Client: An arginine on one of the target's helices stands out at this site, with its long hydrocarbon stem and charged tip. The protein is a DNA-binding transcriptional regulator of the ArsR family, from the Rhizobium/Agrobacterium group.

Its sequence is: MNMLVRDMVPQQSTPMDEVDLEQIAMLFSTLANSARLAIFCRIIEREWSVNDLADEVGLRQSALSQHLRKLRDAKVVKTRRERQIVYYRCADATVLRLLSQVGLIGSEQLITELPSI

The starting minibinder, 79 residues long, is: QRVKTKDADIDVEVEDDTVLVVATFKDGSRQVFIGDYNPNRDPQQFTFLFFSKPQGQNYRLTVIIRDGEITVTLERLPQ

The two are predicted to dock like this:
């Protein structure tokens, strides 16, 4: 009985079959670092040049460059070049959702019971 | 897209099913918010209630997206 029921069920895709586990693991590895989390908190606010970002997060430019390479490899940042200056920004939906879930950025709220305005 | 209000500039950006909202106050301080964007809803409204520590002020930030146009209201709330 039970074997026949399983044999009759059509093979279906699961979320795991459609998910690139290597890319997801890379995303979590990228987020699992306090310096990179600080970088994310800044580049989600606006774009930053490498020099200004290094000063803001308190890193030497060489250390920042290594972190930014990991962010580029995870494909969660955009770059823009202006002359010899490269700017970084993050608006990746997955990163934003994760940062919101752990309380680093705000999320929309349900309508409160308070009077309007 | 940037909308200027009395107390802050409000940047609104849609990425996939996420709306990203950044409030930049005149002293340079920033607050970041997200909401769920559904392209099948029009209009859509997002309401963010927050306290700005640098401003010492509670705010209601309302973002309305209607026909691809963004309307923003930033209101001071009583303590």

Consultant: All the structures and outcomes here are predicted by a model, and none has been tested experimentally. Each mutant changes the binder and is compared with the best design so far, initially the starting sequence.

Client: What does E15D+I34L do?

Consultant: Predicted affinity falls. The changes shorten an acid on strand 2 and move a hydrophobic branch point on strand 4. The model cannot place either the start or this mutant reliably on the target, so contacts offer no explanation.

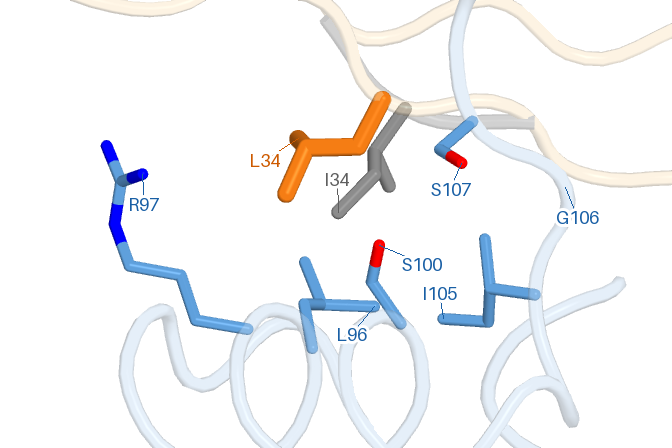
I34L is shown with the old side chain gray, the new one orange, and target residues including Leu96, Arg97 and Ser100 blue. Throughout, dashed lines are the polar contacts of just the one model drawn; the text goes by what most predictions agree on, which may be fewer bonds.

Client: And E15D+D17H?

Consultant: The calculation disfavors it. Besides shortening Glu15, it removes a negative charge from a binder loop. The binding position stays uncertain, and neither change can be singled out.

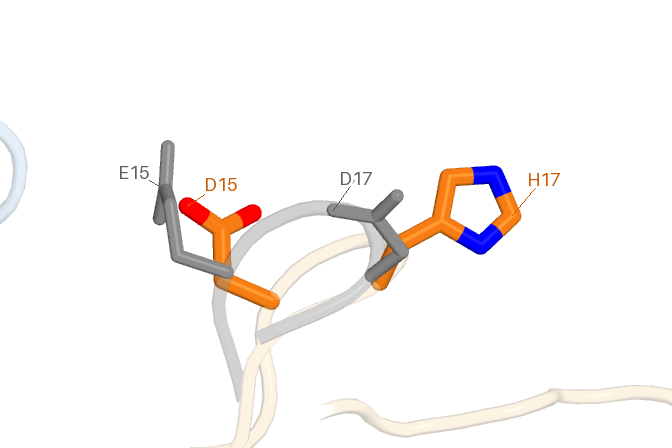
E15D+D17H is shown with the old binder overlaid on the new pose and no target residue near enough to draw.

Client: How about G35Y+F46T?

Consultant: This mutant is less likely to bind, by the model. Strand 4 gains an aromatic ring and strand 5 loses one, without a dependable interface emerging.

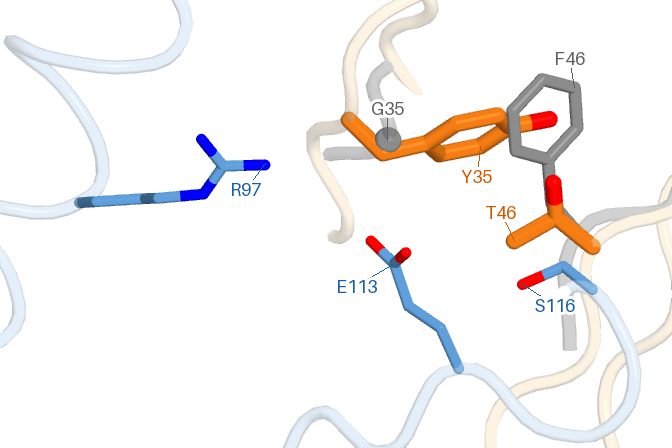
G35Y+F46T appears with target Arg97, Glu113 and Ser116, the old binder overlaid on the new pose.

Client: What about D36E alone?

Consultant: It is expected to reduce affinity. The acid on strand 4 keeps its charge and grows by one carbon, but the docking is too uncertain to say why that matters.

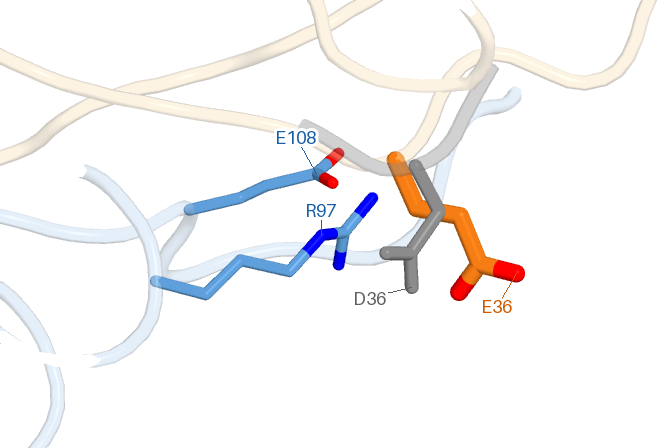
D36E is drawn with target Arg97 and Glu108.

Client: What happens with E15N+F48N?

Consultant: Predicted affinity drops. Small neutral amides replace an acid on strand 2 and an aromatic ring on strand 5, and the binder still has no settled position.

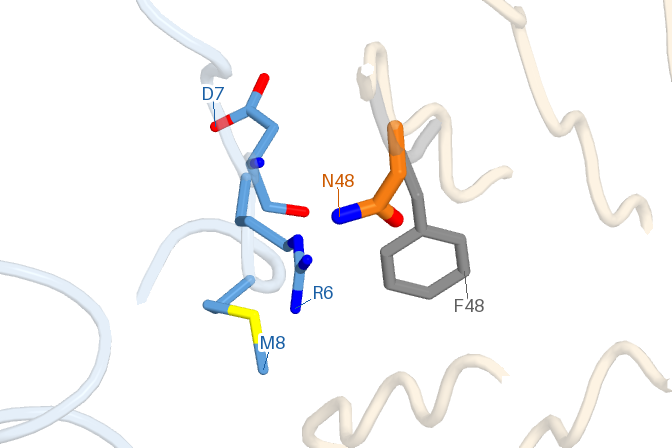
F48N appears with target Arg6, Asp7 and Met8, the old binder overlaid on the new pose.

Client: And L20F+V32T?

Consultant: It is disfavored by the calculation. Position 20 on strand 3 becomes bulkier, while position 32 on strand 4 gains a hydroxyl at similar size. There are no trustworthy contacts to interpret.

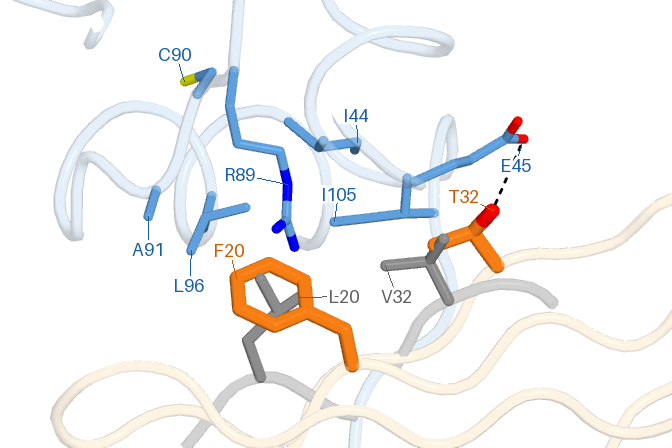
L20F+V32T is shown with target residues including Ile44, Glu45, Leu96 and Ile105.

Client: How does D36G+R60Y fare?

Consultant: By the model, binding is less likely. Strands 4 and 6 each lose a charge. Glycine can also loosen a strand, though with the placement unresolved that is only a possibility.

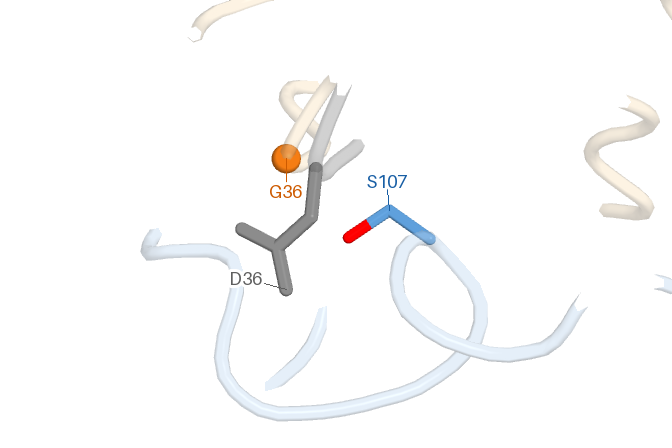
D36G appears with target Ser107, the old binder overlaid on the new pose.

Client: And D36Y+R60M, at the same positions?

Consultant: That pair is expected to reduce affinity too. Large, uncharged side chains replace both charges, and again no clear binding mode explains the result.

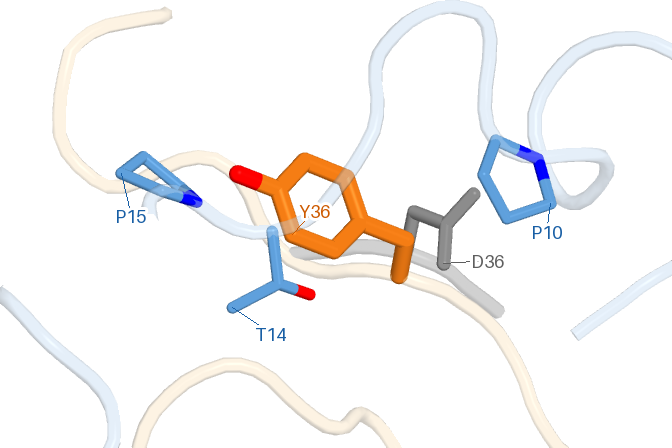
D36Y appears with target Pro10, Thr14 and Pro15, the old binder overlaid on the new pose.

Client: What does F46K do?

Consultant: Predicted affinity falls. A flexible, positive side chain replaces a ring on strand 5, with the interface still undefined. The start remains the best design so far.

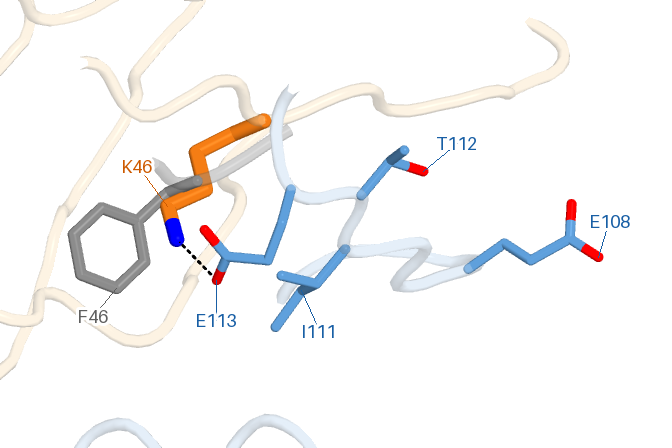
F46K is drawn with target Glu108, Ile111, Thr112 and Glu113.

Client: What about E15Q+V32A?

Consultant: The calculation favors it, and both changes are carried forward. The binder now takes a well-defined position. Its Ala32 rests against target Ile105 and makes a backbone-to-backbone hydrogen bond with target Gly106, while its Gln15 only grazes target Ala91 and Ala93. A smaller side chain at 32 may let strand 4 approach closely enough to pair with the target backbone, but the loss of charge at 15 could also contribute.

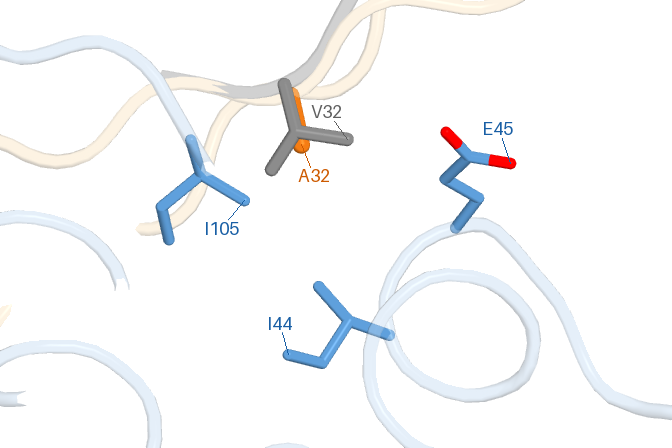
V32A is shown with target Ile44, Glu45 and Ile105.

Client: From there, what does D17F+F48L do?

Consultant: Predicted affinity falls sharply. Beforehand, binder Asp17 holds target Arg97 through a salt bridge and a backbone hydrogen bond, and binder Phe48 lies against target Ser107 and Glu108. Afterward, the model can no longer place the binder reliably. Losing the charge, the broad ring or both could be responsible.

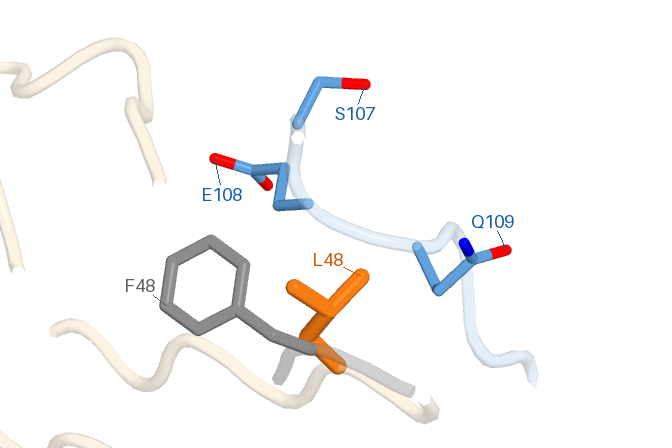
F48L appears with target Ser107, Glu108 and Gln109, the mutant overlaid on the earlier design's pose.

Client: How does D36E behave in this background?

Consultant: Predicted affinity is about level, and the change is not kept. Binder Asp36 has a salt bridge with target Arg97 and a backbone hydrogen bond to target Glu108. Glu36 retains only the latter, and binder Asp17 loses its backbone hydrogen bond to the arginine. Those lost contacts seem dispensable here. The same change is disfavored in the starting design, so background matters.

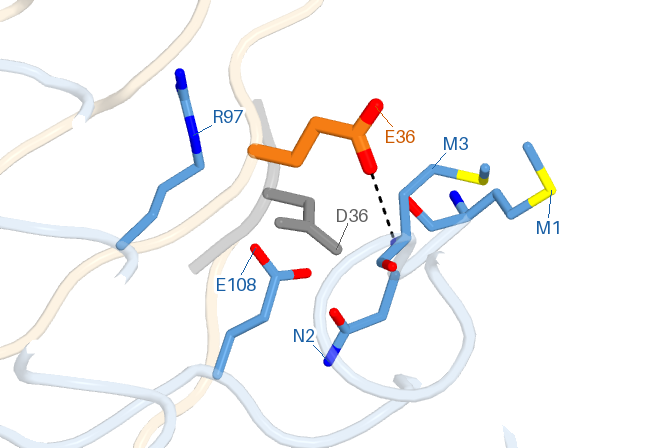
D36E is drawn with target residues including Arg97 and Glu108.

Client: And T18V?

Consultant: Predicted affinity rises greatly, making this the best design so far. On strand 3, binder Thr18 hydrogen-bonds to target Arg97. Valine swaps the hydroxyl for a methyl and nestles against Ala93, Leu96 and Arg97 on the target helix. That patch, presumably including the arginine's stem, seems to suit a nonpolar group better than a hydrogen-bonding one. The gain comes even though binder Leu20 loses touch with target Ile44.

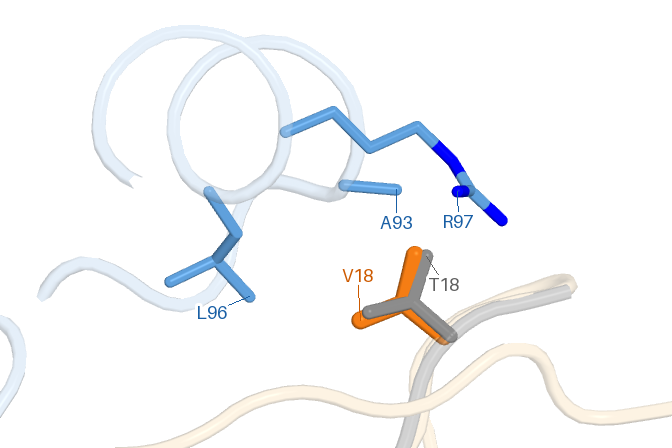
T18V is shown with target Ala93, Leu96 and Arg97.

Client: With Val18 in place, what about E13L+D36L?

Consultant: The mutant is far less likely to bind, by the model. Two salt bridges disappear, from Glu13 on binder strand 2 to target Arg89 and from binder Asp36 to target Arg97, and the docking becomes uncertain. D36E loses its bridge at little cost, which casts suspicion on position 13. But Glu36 keeps a charge that leucine lacks, so either change may matter.

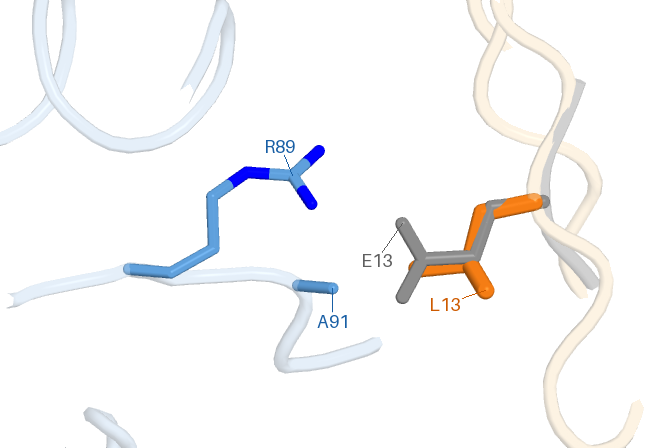
E13L appears with target Arg89 and Ala91, the mutant overlaid on the earlier design's pose.

Client: What does L49E do?

Consultant: The calculation shows no real preference, so leucine stays. Leu49 on binder strand 5 only brushes target Leu110, and glutamate finds no lasting partner. There is apparently little to lose at this edge.

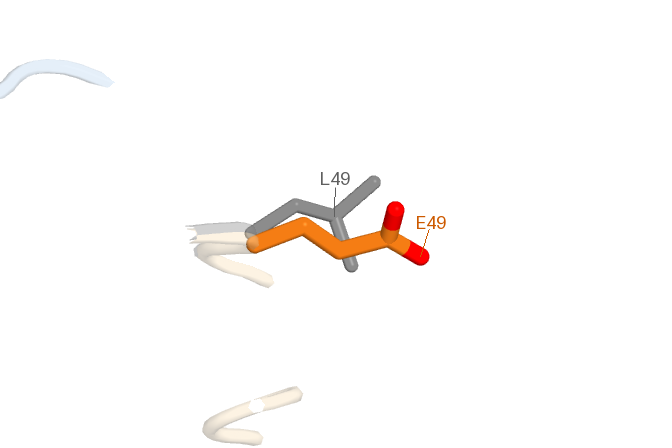
L49E is shown with the old binder overlaid on the new pose and no target residue within drawing range.

Client: And A32G+L49H?

Consultant: It is expected to reduce affinity substantially. Binder Gly32 keeps the backbone bond with target Gly106 but has no methyl to set against target Ile105. Binder His49 makes no stable contact, and binder Val18 comes away from target Leu96. Since position 49 tolerates glutamate, glycine is the likelier cause, through lost packing or added flexibility, though no mutant isolates it.

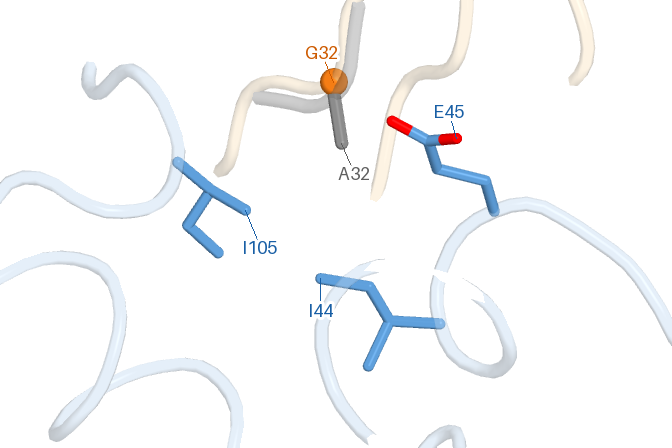
A32G is drawn with target Ile44, Glu45 and Ile105.

Client: How about F46V+L49A?

Consultant: Predicted affinity hardly moves, and neither change is kept. Binder Val46 sits against target Glu108, which Phe46 only skims, while position 49 trades a faint contact with target Leu110 for one with Gln109. Binder Leu20 regains target Ile44, and binder Thr47 pairs its backbone with target Gln109. However, binder Asp36 ends up near the like charge of Glu108, which may offset those gains.

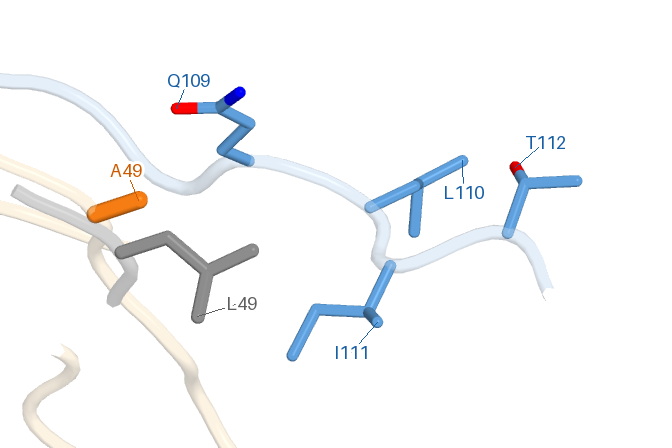
L49A is shown with target Gln109, Leu110, Ile111 and Thr112.

Client: What happens with D17Y?

Consultant: It is disfavored by the calculation. Tyrosine keeps the loop's backbone hydrogen bond to target Arg97 but cannot form the salt bridge. Contacts appear elsewhere, between binder Leu20 and target Ile44 and from binder Thr47 and Leu49 to target Gln109, yet they do not compensate. As a single change, this is good reason to infer that the negative charge at 17 is useful.

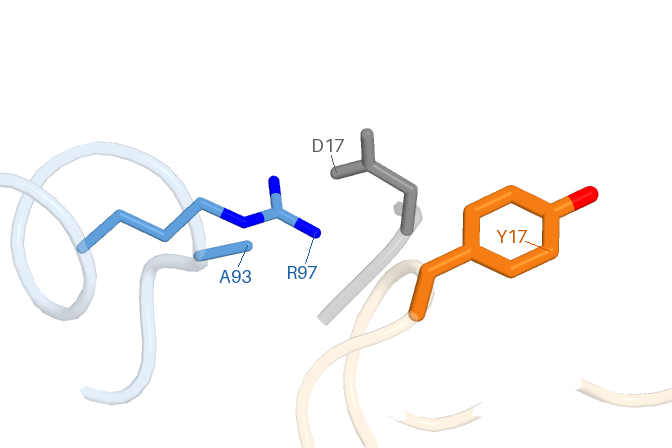
D17Y is drawn with target Ala93 and Arg97.

Client: And T47V+T62I?

Consultant: This pair is expected to enhance affinity, and both changes are kept. On strand 5, binder Thr47 has a backbone hydrogen bond to target Glu108, whereas Val47 pairs backbone to backbone with target Gln109. Position 62, on strand 6, has no persistent target contact before or after. Binder Leu20 and Leu49 settle against target Ile44 and Gln109 respectively, while binder Asp36 nears the negative Glu108.

Similar contacts arise in mutants with no predicted gain, so they do not fully explain this one. Valine and isoleucine both suit strands and may steady the binder's sheet, but their contributions cannot be separated.

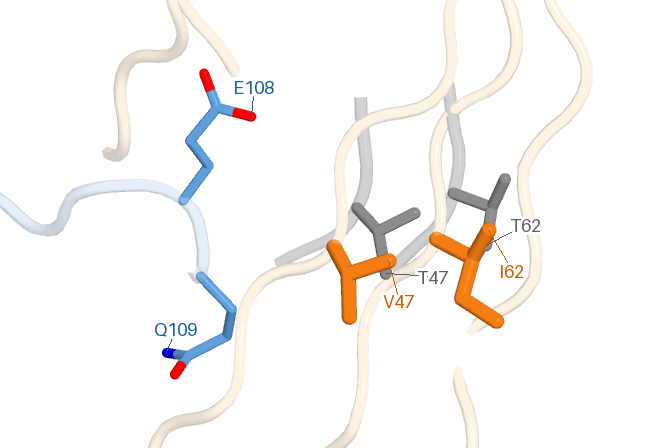
T47V+T62I is shown with target Glu108 and Gln109.

Client: Which design comes out best overall?

Consultant: The one carrying E15Q+T18V+V32A+T47V+T62I. Its predicted affinity is far above that of the start, and its interface is modelled with confidence.

Its sequence is: QRVKTKDADIDVEVQDDVVLVVATFKDGSRQAFIGDYNPNRDPQQFVFLFFSKPQGQNYRLIVIIRDGEITVTLERLPQ

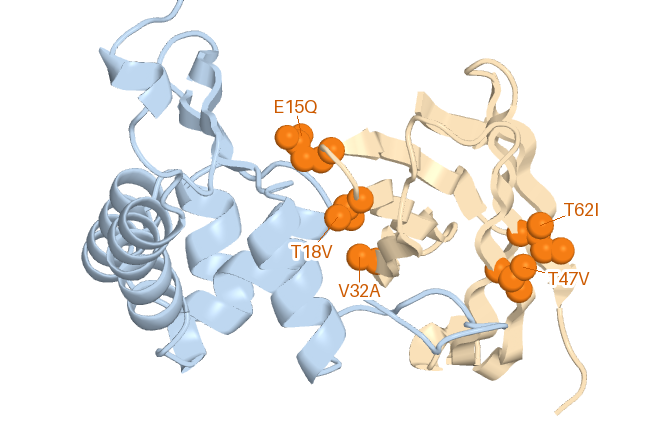
The whole final complex shows the target in pale blue, the binder in pale orange, and side chains that differ from the start as orange spheres.

Client: So what does this target want from a binder?

Consultant: The predictions favor meeting target Arg97 with both charge and nonpolar packing. Binder Asp17 and Asp36 supply the acids, with the salt bridge from 17 better supported, and binder Glu13 pairs with target Arg89. A compact hydrophobic side chain at binder position 18 is the clearest single gain, covering the target helix around Leu96 together with binder Leu20 and Ile34.

They also favor backbone pairing along the target loop from Gly106 to Gln109, through binder positions 32, 34 and 47. Alanine at 32 appears small enough to fit while still reaching target Ile105. Binder Phe46 and Phe48 lie along that loop, and Val47 and Ile62 are favored as a pair. Position 49 looks comparatively permissive.

The calculations argue against returning to threonine at 18 or putting an aromatic ring in place of the acid at 17. On the less direct evidence of paired changes, they also discourage removing the acids at 13 and 36 together, trimming 32 to glycine, or giving up the ring at 48.